Mutating an antibody Fv against a copper chaperone

The target is a copper chaperone from Alsobacter soli, possibly a single domain of it: MRAYDLGPTGDRRGEKALEDALRASLPGDVPVGIDLQHGEVRVGSDADPQVLVFAIESAGYPVTSVEEIRS

The starting Fv, with heavy and light chains each numbered sequentially: VH: QVQLQQPGTELVNPGASLKMSCKTSGYDFTRHRMHWVKQTPGQGLEWIGAIRPYDGTTSYSQKFKGKATLTTDTSSSTAYMQLSSLTSEDSAVYYCARKKLSGLAYWGQGTSVTVSS VL: QIVLTQSPSSLAVSVGEKVTLSCKSSQSLSYSSSRYNYLAWYQQKSGRSPKLLLHWASIRGSGVPDRFTGSGSGTDFTLTISSVKAEDLAVYYCQQTINLEPTFGGGTKLEIK

Predicted starting complex, target first:
């Protein structure tokens, strides 16, 4: 599982737009967690982190770090 | 600008515990994991573990489970590592570090720990 | 655990020479669906903390000069210094970042003749 840490400028399209962008890039059964209060997106996939970084940033949320985490 | 501040040196007795600090500034402490790394002349660089300050979630290298304990104090933007049951094998320089994308881009100056024999 | 083997363990070169440092991984550092390799390179000067040179095998960190380039994929990776400067005297470490327990190579010491 990966955590994508978000930058401080998070006044973009909101959580729904971010979720839609992620779902468009992932199989439907992949776990996705969005925590905008603490600036983190968790994804339960080995999908290309560059694809997910682009999806998250396209929704208006800069990505500052990518971490491997336990599921 | 991101800064990680560590005490320079610690001299400790065998069998004791040591809690060392990593005081941060220039970023939102709660949004980034803090990593800890040990350096010795014989073993080089070894990853110890990481902690997420927001919820205290930790991961540890198998080698350091039971040796190192990672904590944070979000009110002071400070990460801590406690080393238990110190031996001469624990004499090393210990770094805190933070990622930028997938690399450790920000490092403290390191704490040099000497366990007296 | 993923083991990283760096070679040579040390070398001495003259200013202006091209230097190539090797890092070999016991396991692939890429996923089949990913074009990125989860490898970072660090420079450490005596008495100083490590400095990030490269991550994802070939992406330079902030402020890193163009003479430092990274290449390789899978299990075999290379750090190249195209024209060594006296200030490049350091130990160079690779690190894998693909799994939950990142590991470092043993380092390569670069000396200037």
């Amino acid at each position: 599982m990966r955590a994508y840490d978000l930058g401080p400028t998070g006044d973009r399209r909101g959580e729904k737009a971010l979720e839609d962008a992620l779902r468009a890039s992932l199989p439907g059964d992949v776990p996705v967690g969005i925590d905008l209060q603490h600036g983190e997106v968790r994804v339960g996939s080995d999908a290309d982190p560059q694809v997910l970084v682009f999806a998250i940033e396209s929704a208006g949320y800069p990505v500052t770090s990518v971490e491997e985490i336990r599921s | 600008q991101v800064q990680l501040q560590q005490p320079g040196t610690e001299l400790v007795n065998p069998g004791a515990s040591l809690k060392m600090s990593c005081k941060t500034s220039g970023y939102d402490f709660t949004r980034h994991r803090m990593h800890w790394v040990k350096q010795t002349p014989g073993q080089g660089l070894e990853w110890i573990g990481a902690i997420r300050p927001y919820d205290g979630t930790t991961s540890y290298s198998q080698k350091f489970k039971g040796k190192a304990t990672l904590t944070t104090d979000t009110s002071s933007s400070t990460a801590y590592m406690q080393l238990s049951s110190l031996t001469s094998e624990d004499s090393a320089v210990y770094y805190c570090a933070r990622k930028k994308l997938s690399g450790l881009a920000y490092w403290g100056q390191g704490t040099s720990v000497t366990v007296s024999s | 655990q993923i083991v990283l083997t760096q070679s040579p363990s040390s070398l001495a070169v003259s200013v202006g020479e091209k230097v190539t440092l090797s890092c070999k991984s016991s396991q692939s550092l890429s996923y089949s669906s990913s074009r990125y390799n989860y490898l970072a390179w660090y420079q450490q000067k005596s008495g100083r903390s490590p400095k990030l040179l490269l991550h994802w095998a070939s992406i330079r960190g902030s402020g890193v000069p163009d003479r430092f380039t990274g290449s390789g994929s899978g299990t075999d990776f290379t750090l190249t210094i195209s024209s060594v400067k006296a200030e490049d005297l350091a130990v160079y470490y690779c690190q894998q970042t693909i799994n939950l327990e990142p590991t470092f190579g043993g380092g390569t010491k670069l000396e200037i003749k």

All structures and binding effects described here were predicted by computer, not measured.

The first variant was light p.Glu101Asp, in CDR-L3, where the glutamate had no steady contact with the target. It was flagged for a large predicted affinity loss against the starting design, which remained the baseline. The variant could not be placed on the target with confidence. Aspartate keeps the charge and is only one methylene shorter, and the contacts did not explain why that mattered so much.

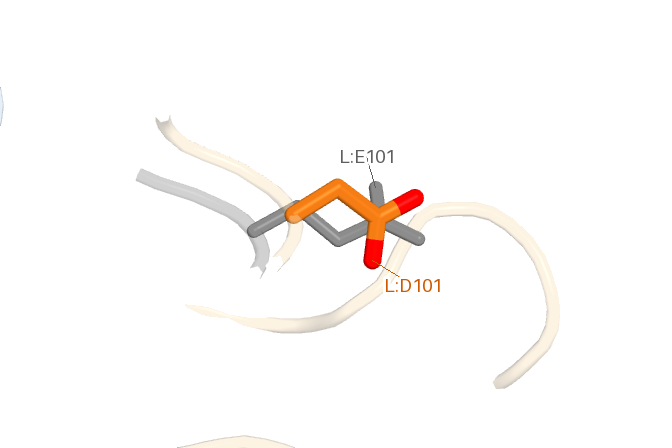
Light p.Glu101Asp laid onto the earlier pose, with the old side chain gray and the new one orange; target residues, blue in these close-ups, are too distant to be drawn here. Here and below, any dashes link polar atoms that lie close in one sampled model; the text goes by what most predictions agree on, which may be fewer bonds.

Next door, light p.Pro102Leu replaced a proline that also lacked any steady target contact. Bearing this substitution, the binder was predicted to bind less strongly, and the baseline stood. No reliable pose emerged. Proline restricts the backbone, so removing it may have loosened CDR-L3 in this version of the antibody.

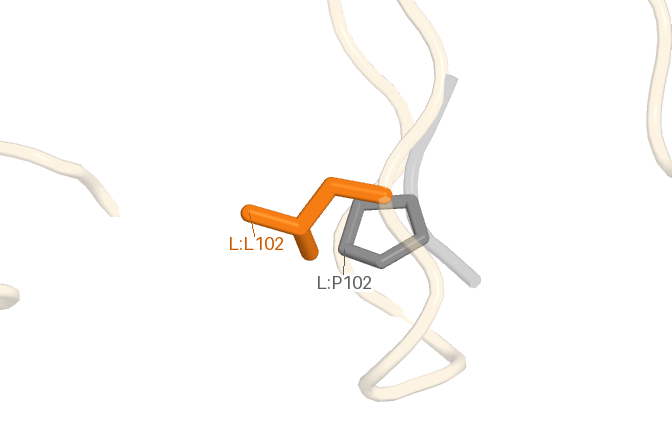
Light p.Pro102Leu laid onto the earlier pose, with no target residue near enough to show.

Light p.Thr97Arg changed a CDR-L3 threonine that only grazed target Glu68. The prediction was a far worse binder, and the mutation was dropped. Its binding mode was uncertain. Arginine near a glutamate looks attractive on paper, but it is much longer than threonine and may not have had room at this point in the loop.

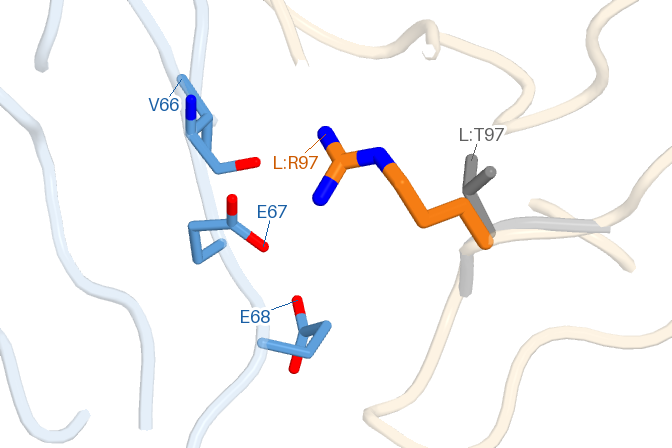
Light p.Thr97Arg laid onto the earlier pose, with target Val66, Glu67 and Glu68.

Light p.Asn99Tyr altered another CDR-L3 residue at the fringe of target Glu68. It drew a flag for a possible affinity loss in the model and was not kept. There was no dependable complex to inspect. The small, neutral amide may have helped shape the loop in a way that an aromatic ring could not.

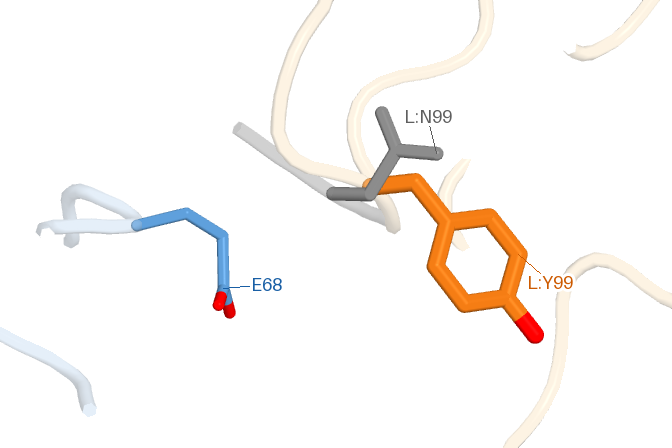
Light p.Asn99Tyr laid onto the earlier pose, beside target Glu68.

Heavy p.Arg33Lys moved to CDR-H1. The arginine formed salt bridges with target Asp5 and Glu40 and lay against Glu67, though it was also close to the like charge of target Arg42. With lysine there, the binder was predicted to bind far less strongly, so arginine stayed. The pose became unreliable. Positive charge alone was apparently not enough: arginine's broad guanidinium group can engage neighboring carboxylates together, which lysine's compact amine does less well.

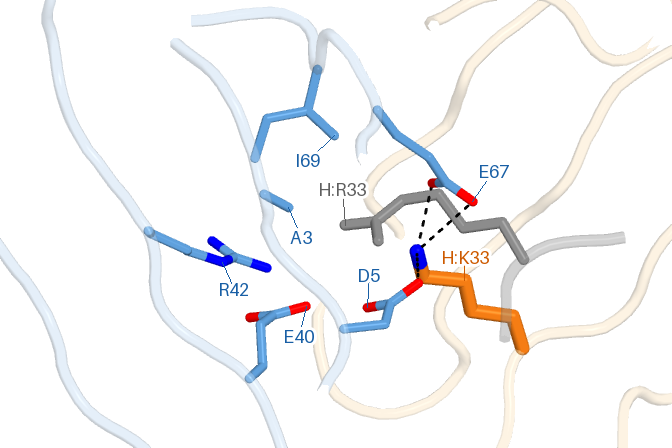
Heavy p.Arg33Lys, with target residues including Asp5, Glu40, Arg42 and Glu67.

Light p.Asn99Asp returned to the asparagine that brushed target Glu68. It came out as a far worse predicted binder and was discarded. Again no pose could be trusted. Aspartate is almost the same shape as asparagine, so repulsion from Glu68 is a plausible contributor. Since tyrosine had also fared worse, the position seemed to favor the neutral amide itself.

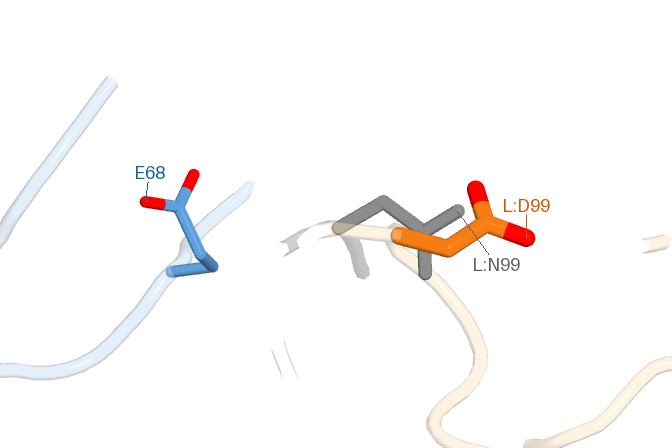
Light p.Asn99Asp laid onto the earlier pose, beside target Glu68.

In CDR-L1, light p.Tyr38Asp replaced a ring that rested against target Pro49, in a helix. This was flagged as a predicted affinity gain, and the variant became the baseline. The aspartate had no steady target contact of its own. Light Tyr36 took over the packing against Pro49 and gave up its hydrogen bond to target Gln50. Removing the ring may have let the loop settle differently, and an acid may suit the vicinity of target Arg2, but the contacts gave no clear explanation.

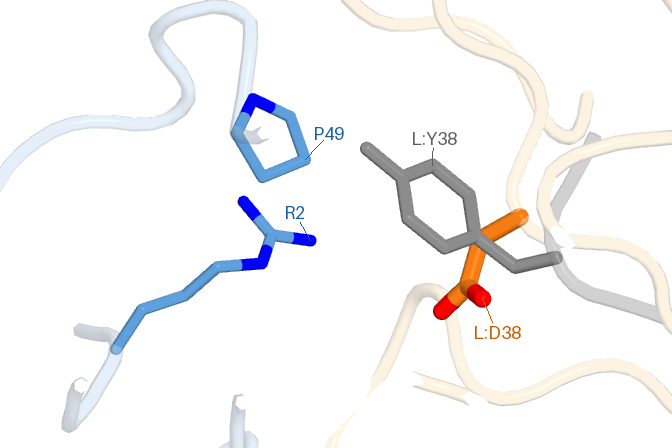
Light p.Tyr38Asp, with target Arg2 and Pro49.

On that baseline, heavy p.Arg33Gln swapped out the arginine that paired with target Asp5 and Glu40 and leaned on Glu67. Bearing glutamine, the binder was expected to bind far less strongly, and the mutation was rejected. The model could not settle on a pose. Glutamine can donate hydrogen bonds but cannot form salt bridges, so it probably left this acidic patch poorly matched.

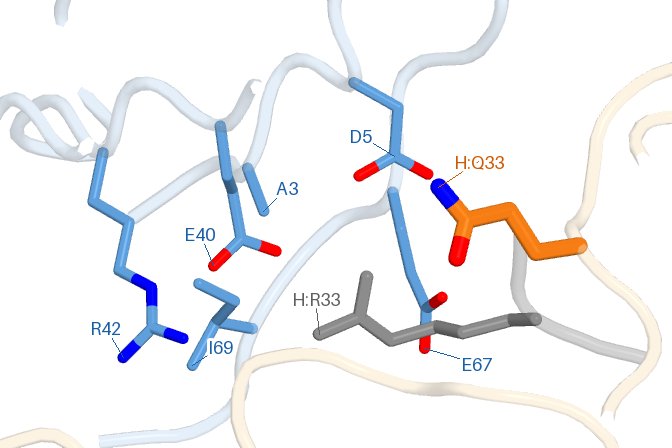
Heavy p.Arg33Gln, with target residues including Asp5, Glu40, Arg42 and Glu67.

Light p.Tyr36Ser shrank the CDR-L1 tyrosine that now sat against target Pro49. The result was a better predicted binder, and it became the baseline, carrying light Asp38 with it. The serine hydrogen-bonded to target Asp48 and Gln50, while light Tyr31 lost a hydrogen bond to target Arg2. A short hydroxyl side chain seemed to suit the polar residues at the start of this helix better than a bulky ring did.

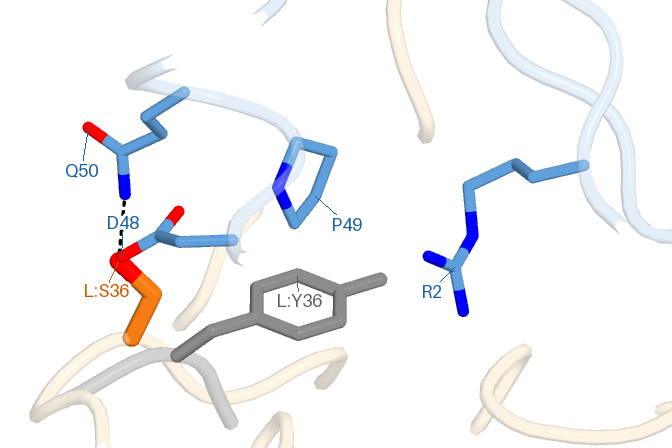
Light p.Tyr36Ser, with target Arg2, Asp48, Pro49 and Gln50.

Heavy p.Lys100Gln changed a CDR-H3 lysine that made only glancing contact with target Thr64. The flag was a possible no-op for predicted affinity, so the baseline was unchanged. Glutamine did form a hydrogen bond to the Thr64 backbone. A polar group gives up bonds to water when it makes such a contact, which may be why there was no net benefit.

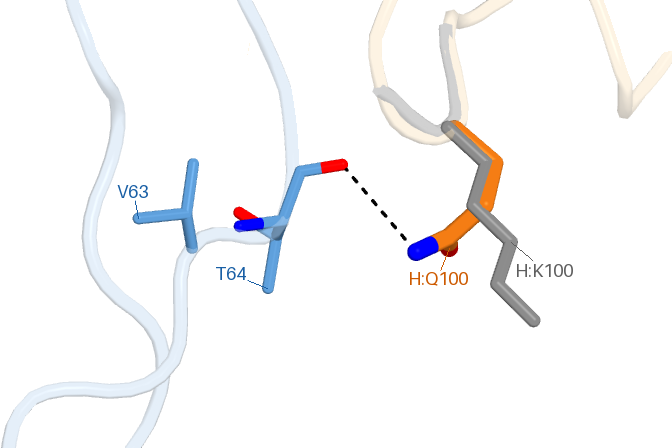
Heavy p.Lys100Gln, with target Val63 and Thr64.

Light p.Trp56Thr removed a CDR-L2 indole that covered target Pro49 and Gln50. With this substitution, the binder was modelled as binding less strongly, and tryptophan was retained. Threonine kept the contact with Gln50 but not with Pro49. In the heavy chain, His32 lost a hydrogen bond to target Thr64, and Lys99 lost its salt bridge to Glu67. The broad ring probably supplied packing against the helix that a small side chain could not replace.

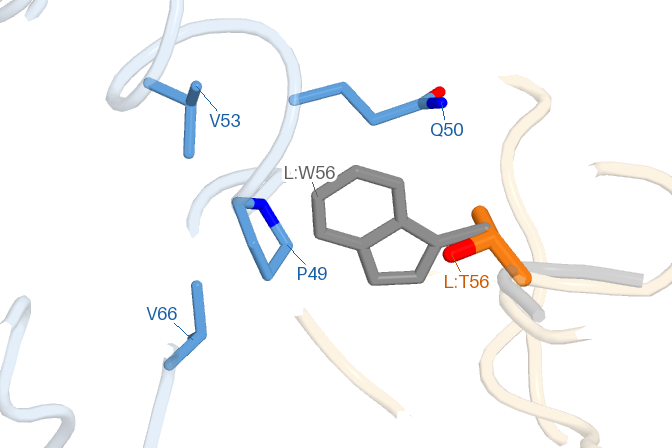
Light p.Trp56Thr, with target Pro49, Gln50, Val53 and Val66.

Heavy p.Lys100His revisited the lysine that skimmed target Thr64. No real change in binding was predicted, and lysine stayed. Histidine touched Thr64 just as lightly, and heavy His32 lost its hydrogen bond to target Ser65. With lysine, glutamine and histidine performing alike, this side chain seemed to contribute little.

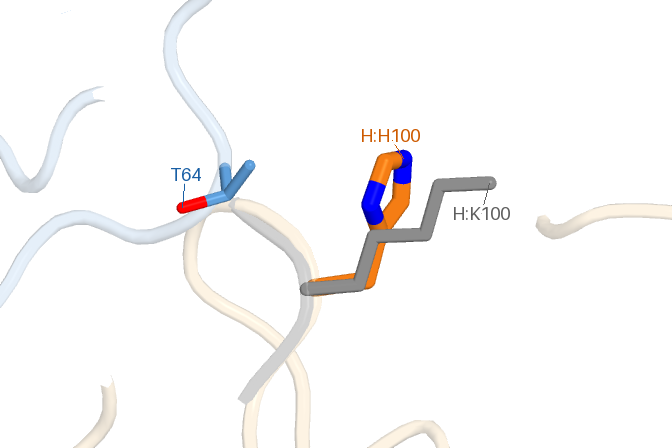
Heavy p.Lys100His, beside target Thr64.

Light p.Tyr31Phe took the hydroxyl off a CDR-L1 ring that lay against target Arg2 and Pro49. It was flagged as roughly neutral for predicted affinity and was not adopted. Phenylalanine kept that packing and also touched target Asp48, while heavy His32 lost its hydrogen bond to Thr64. On this baseline, the hydroxyl appeared dispensable as long as the ring remained.

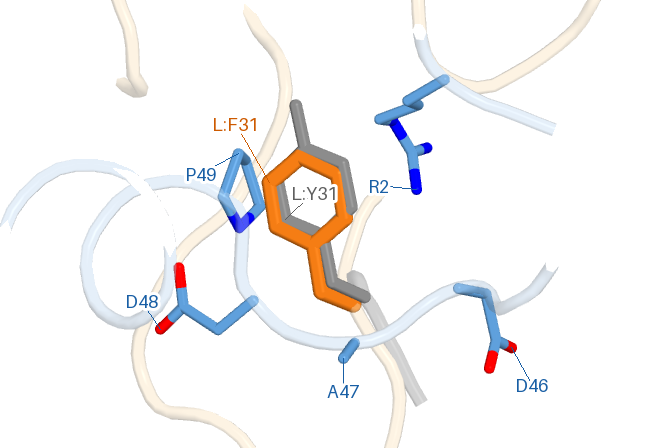
Light p.Tyr31Phe, with target Arg2 and Asp46 through Pro49.

Heavy p.Arg33Asn again replaced the arginine that bridged target Asp5 and Glu40 and contacted Glu67. Bearing asparagine, the binder was predicted to bind less strongly, so the baseline held. Asparagine still rested against Glu67, but the salt bridges from this position were gone. Heavy Arg52 picked up a salt bridge to Asp5, which may have partly compensated. As with lysine and glutamine, the likely problem was losing a guanidinium group well placed between the acids.

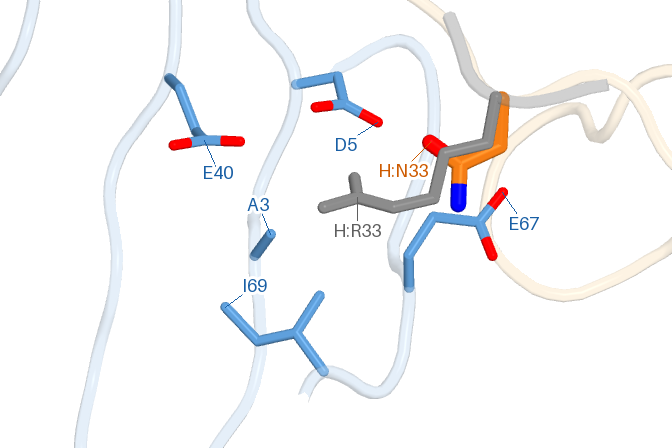
Heavy p.Arg33Asn, with target residues including Asp5, Glu40 and Glu67.

Light p.Pro102Leu was then tried on the baseline containing light Asp38 and Ser36, where the proline still had no steady target contact. This time it gave a better predicted binder and became the baseline. Leucine packed against target Glu68, and the surrounding contacts shifted. Heavy Lys99 moved its salt bridge from Glu67 to Glu68, the backbone of heavy Tyr60 gained a hydrogen bond to target Arg70, and heavy His32 lost its bond to Thr64. Light Tyr31 traded packing for a hydrogen bond with Arg2. The same mutation had hurt the starting design, so the CDR-L1 changes may have seated the antibody in a way that let leucine be useful.

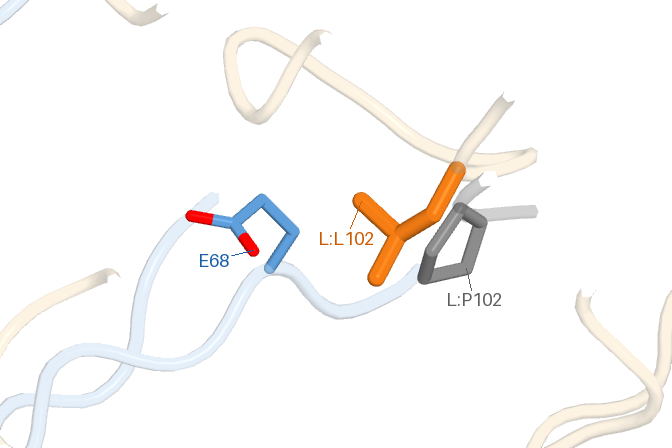
Light p.Pro102Leu, beside target Glu68.

Light p.Ser34Gly removed a CDR-L1 side chain from a residue that hydrogen-bonded to target Asp48. The flag was for little or no change in predicted affinity, and serine was kept. Glycine hardly reached Asp48, but the backbones of light Arg35 and Ser36 formed hydrogen bonds to it instead. Ser36 also gained packing against target Pro49 as light Asp38 lost it. The loop seemed able to rearrange and make up for the missing hydroxyl.

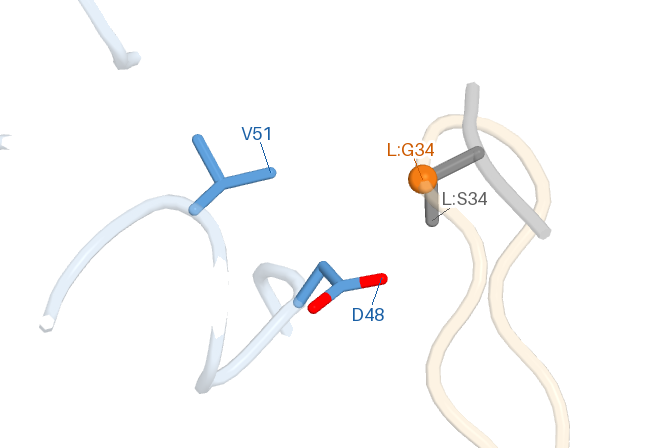
Light p.Ser34Gly, with target Asp48 and Val51.

The best design overall carried light p.Ser36 and p.Asp38 in place of the tyrosines, and leucine in place of the proline, that is, light p.Tyr36Ser+p.Tyr38Asp+p.Pro102Leu, with the heavy chain unchanged. It was predicted to bind far better than the start, with a confidently modelled interface in which light Asp38 formed a salt bridge to target Arg2.

Its sequence: VH: QVQLQQPGTELVNPGASLKMSCKTSGYDFTRHRMHWVKQTPGQGLEWIGAIRPYDGTTSYSQKFKGKATLTTDTSSSTAYMQLSSLTSEDSAVYYCARKKLSGLAYWGQGTSVTVSS VL: QIVLTQSPSSLAVSVGEKVTLSCKSSQSLSYSSSRSNDLAWYQQKSGRSPKLLLHWASIRGSGVPDRFTGSGSGTDFTLTISSVKAEDLAVYYCQQTINLELTFGGGTKLEIK

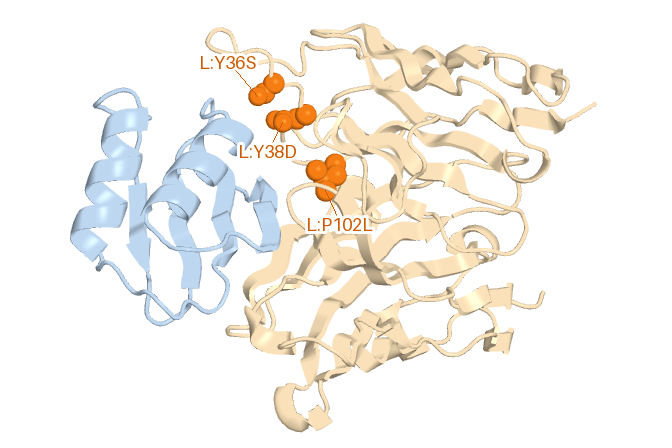
The whole final complex, with the target pale blue, the binder pale orange and the side chains that differ from the start as orange spheres.

Against this target, the predictions favored arginine at heavy 33, facing target Asp5 and Glu40, with heavy Arg52 also pairing with Glu40. Along the target strand from Thr64 to Glu68, heavy His32, His35 and Lys99 supplied polar contacts, and heavy Leu101 made backbone hydrogen bonds, though none of these was varied. Light Leu100 and Leu102 lay against target Glu68, with Leu102 helping only once CDR-L1 had been changed.

Around target Asp48, Pro49 and Gln50, the predictions favored a large aromatic at light 56, a small hydrogen-bonding residue at light 36, and aspartate at light 38, within reach of target Arg2. Light 31 accepted either ring tested, while light 34 and heavy 100 tolerated the replacements tried. The predictions argued against replacing heavy Arg33, even with lysine, shrinking light Trp56, or putting arginine at light 97, tyrosine or aspartate at light 99, or aspartate at light 101. Those CDR-L3 residues had little direct target contact, yet changing them was costly in the starting design, the only background in which they were tested.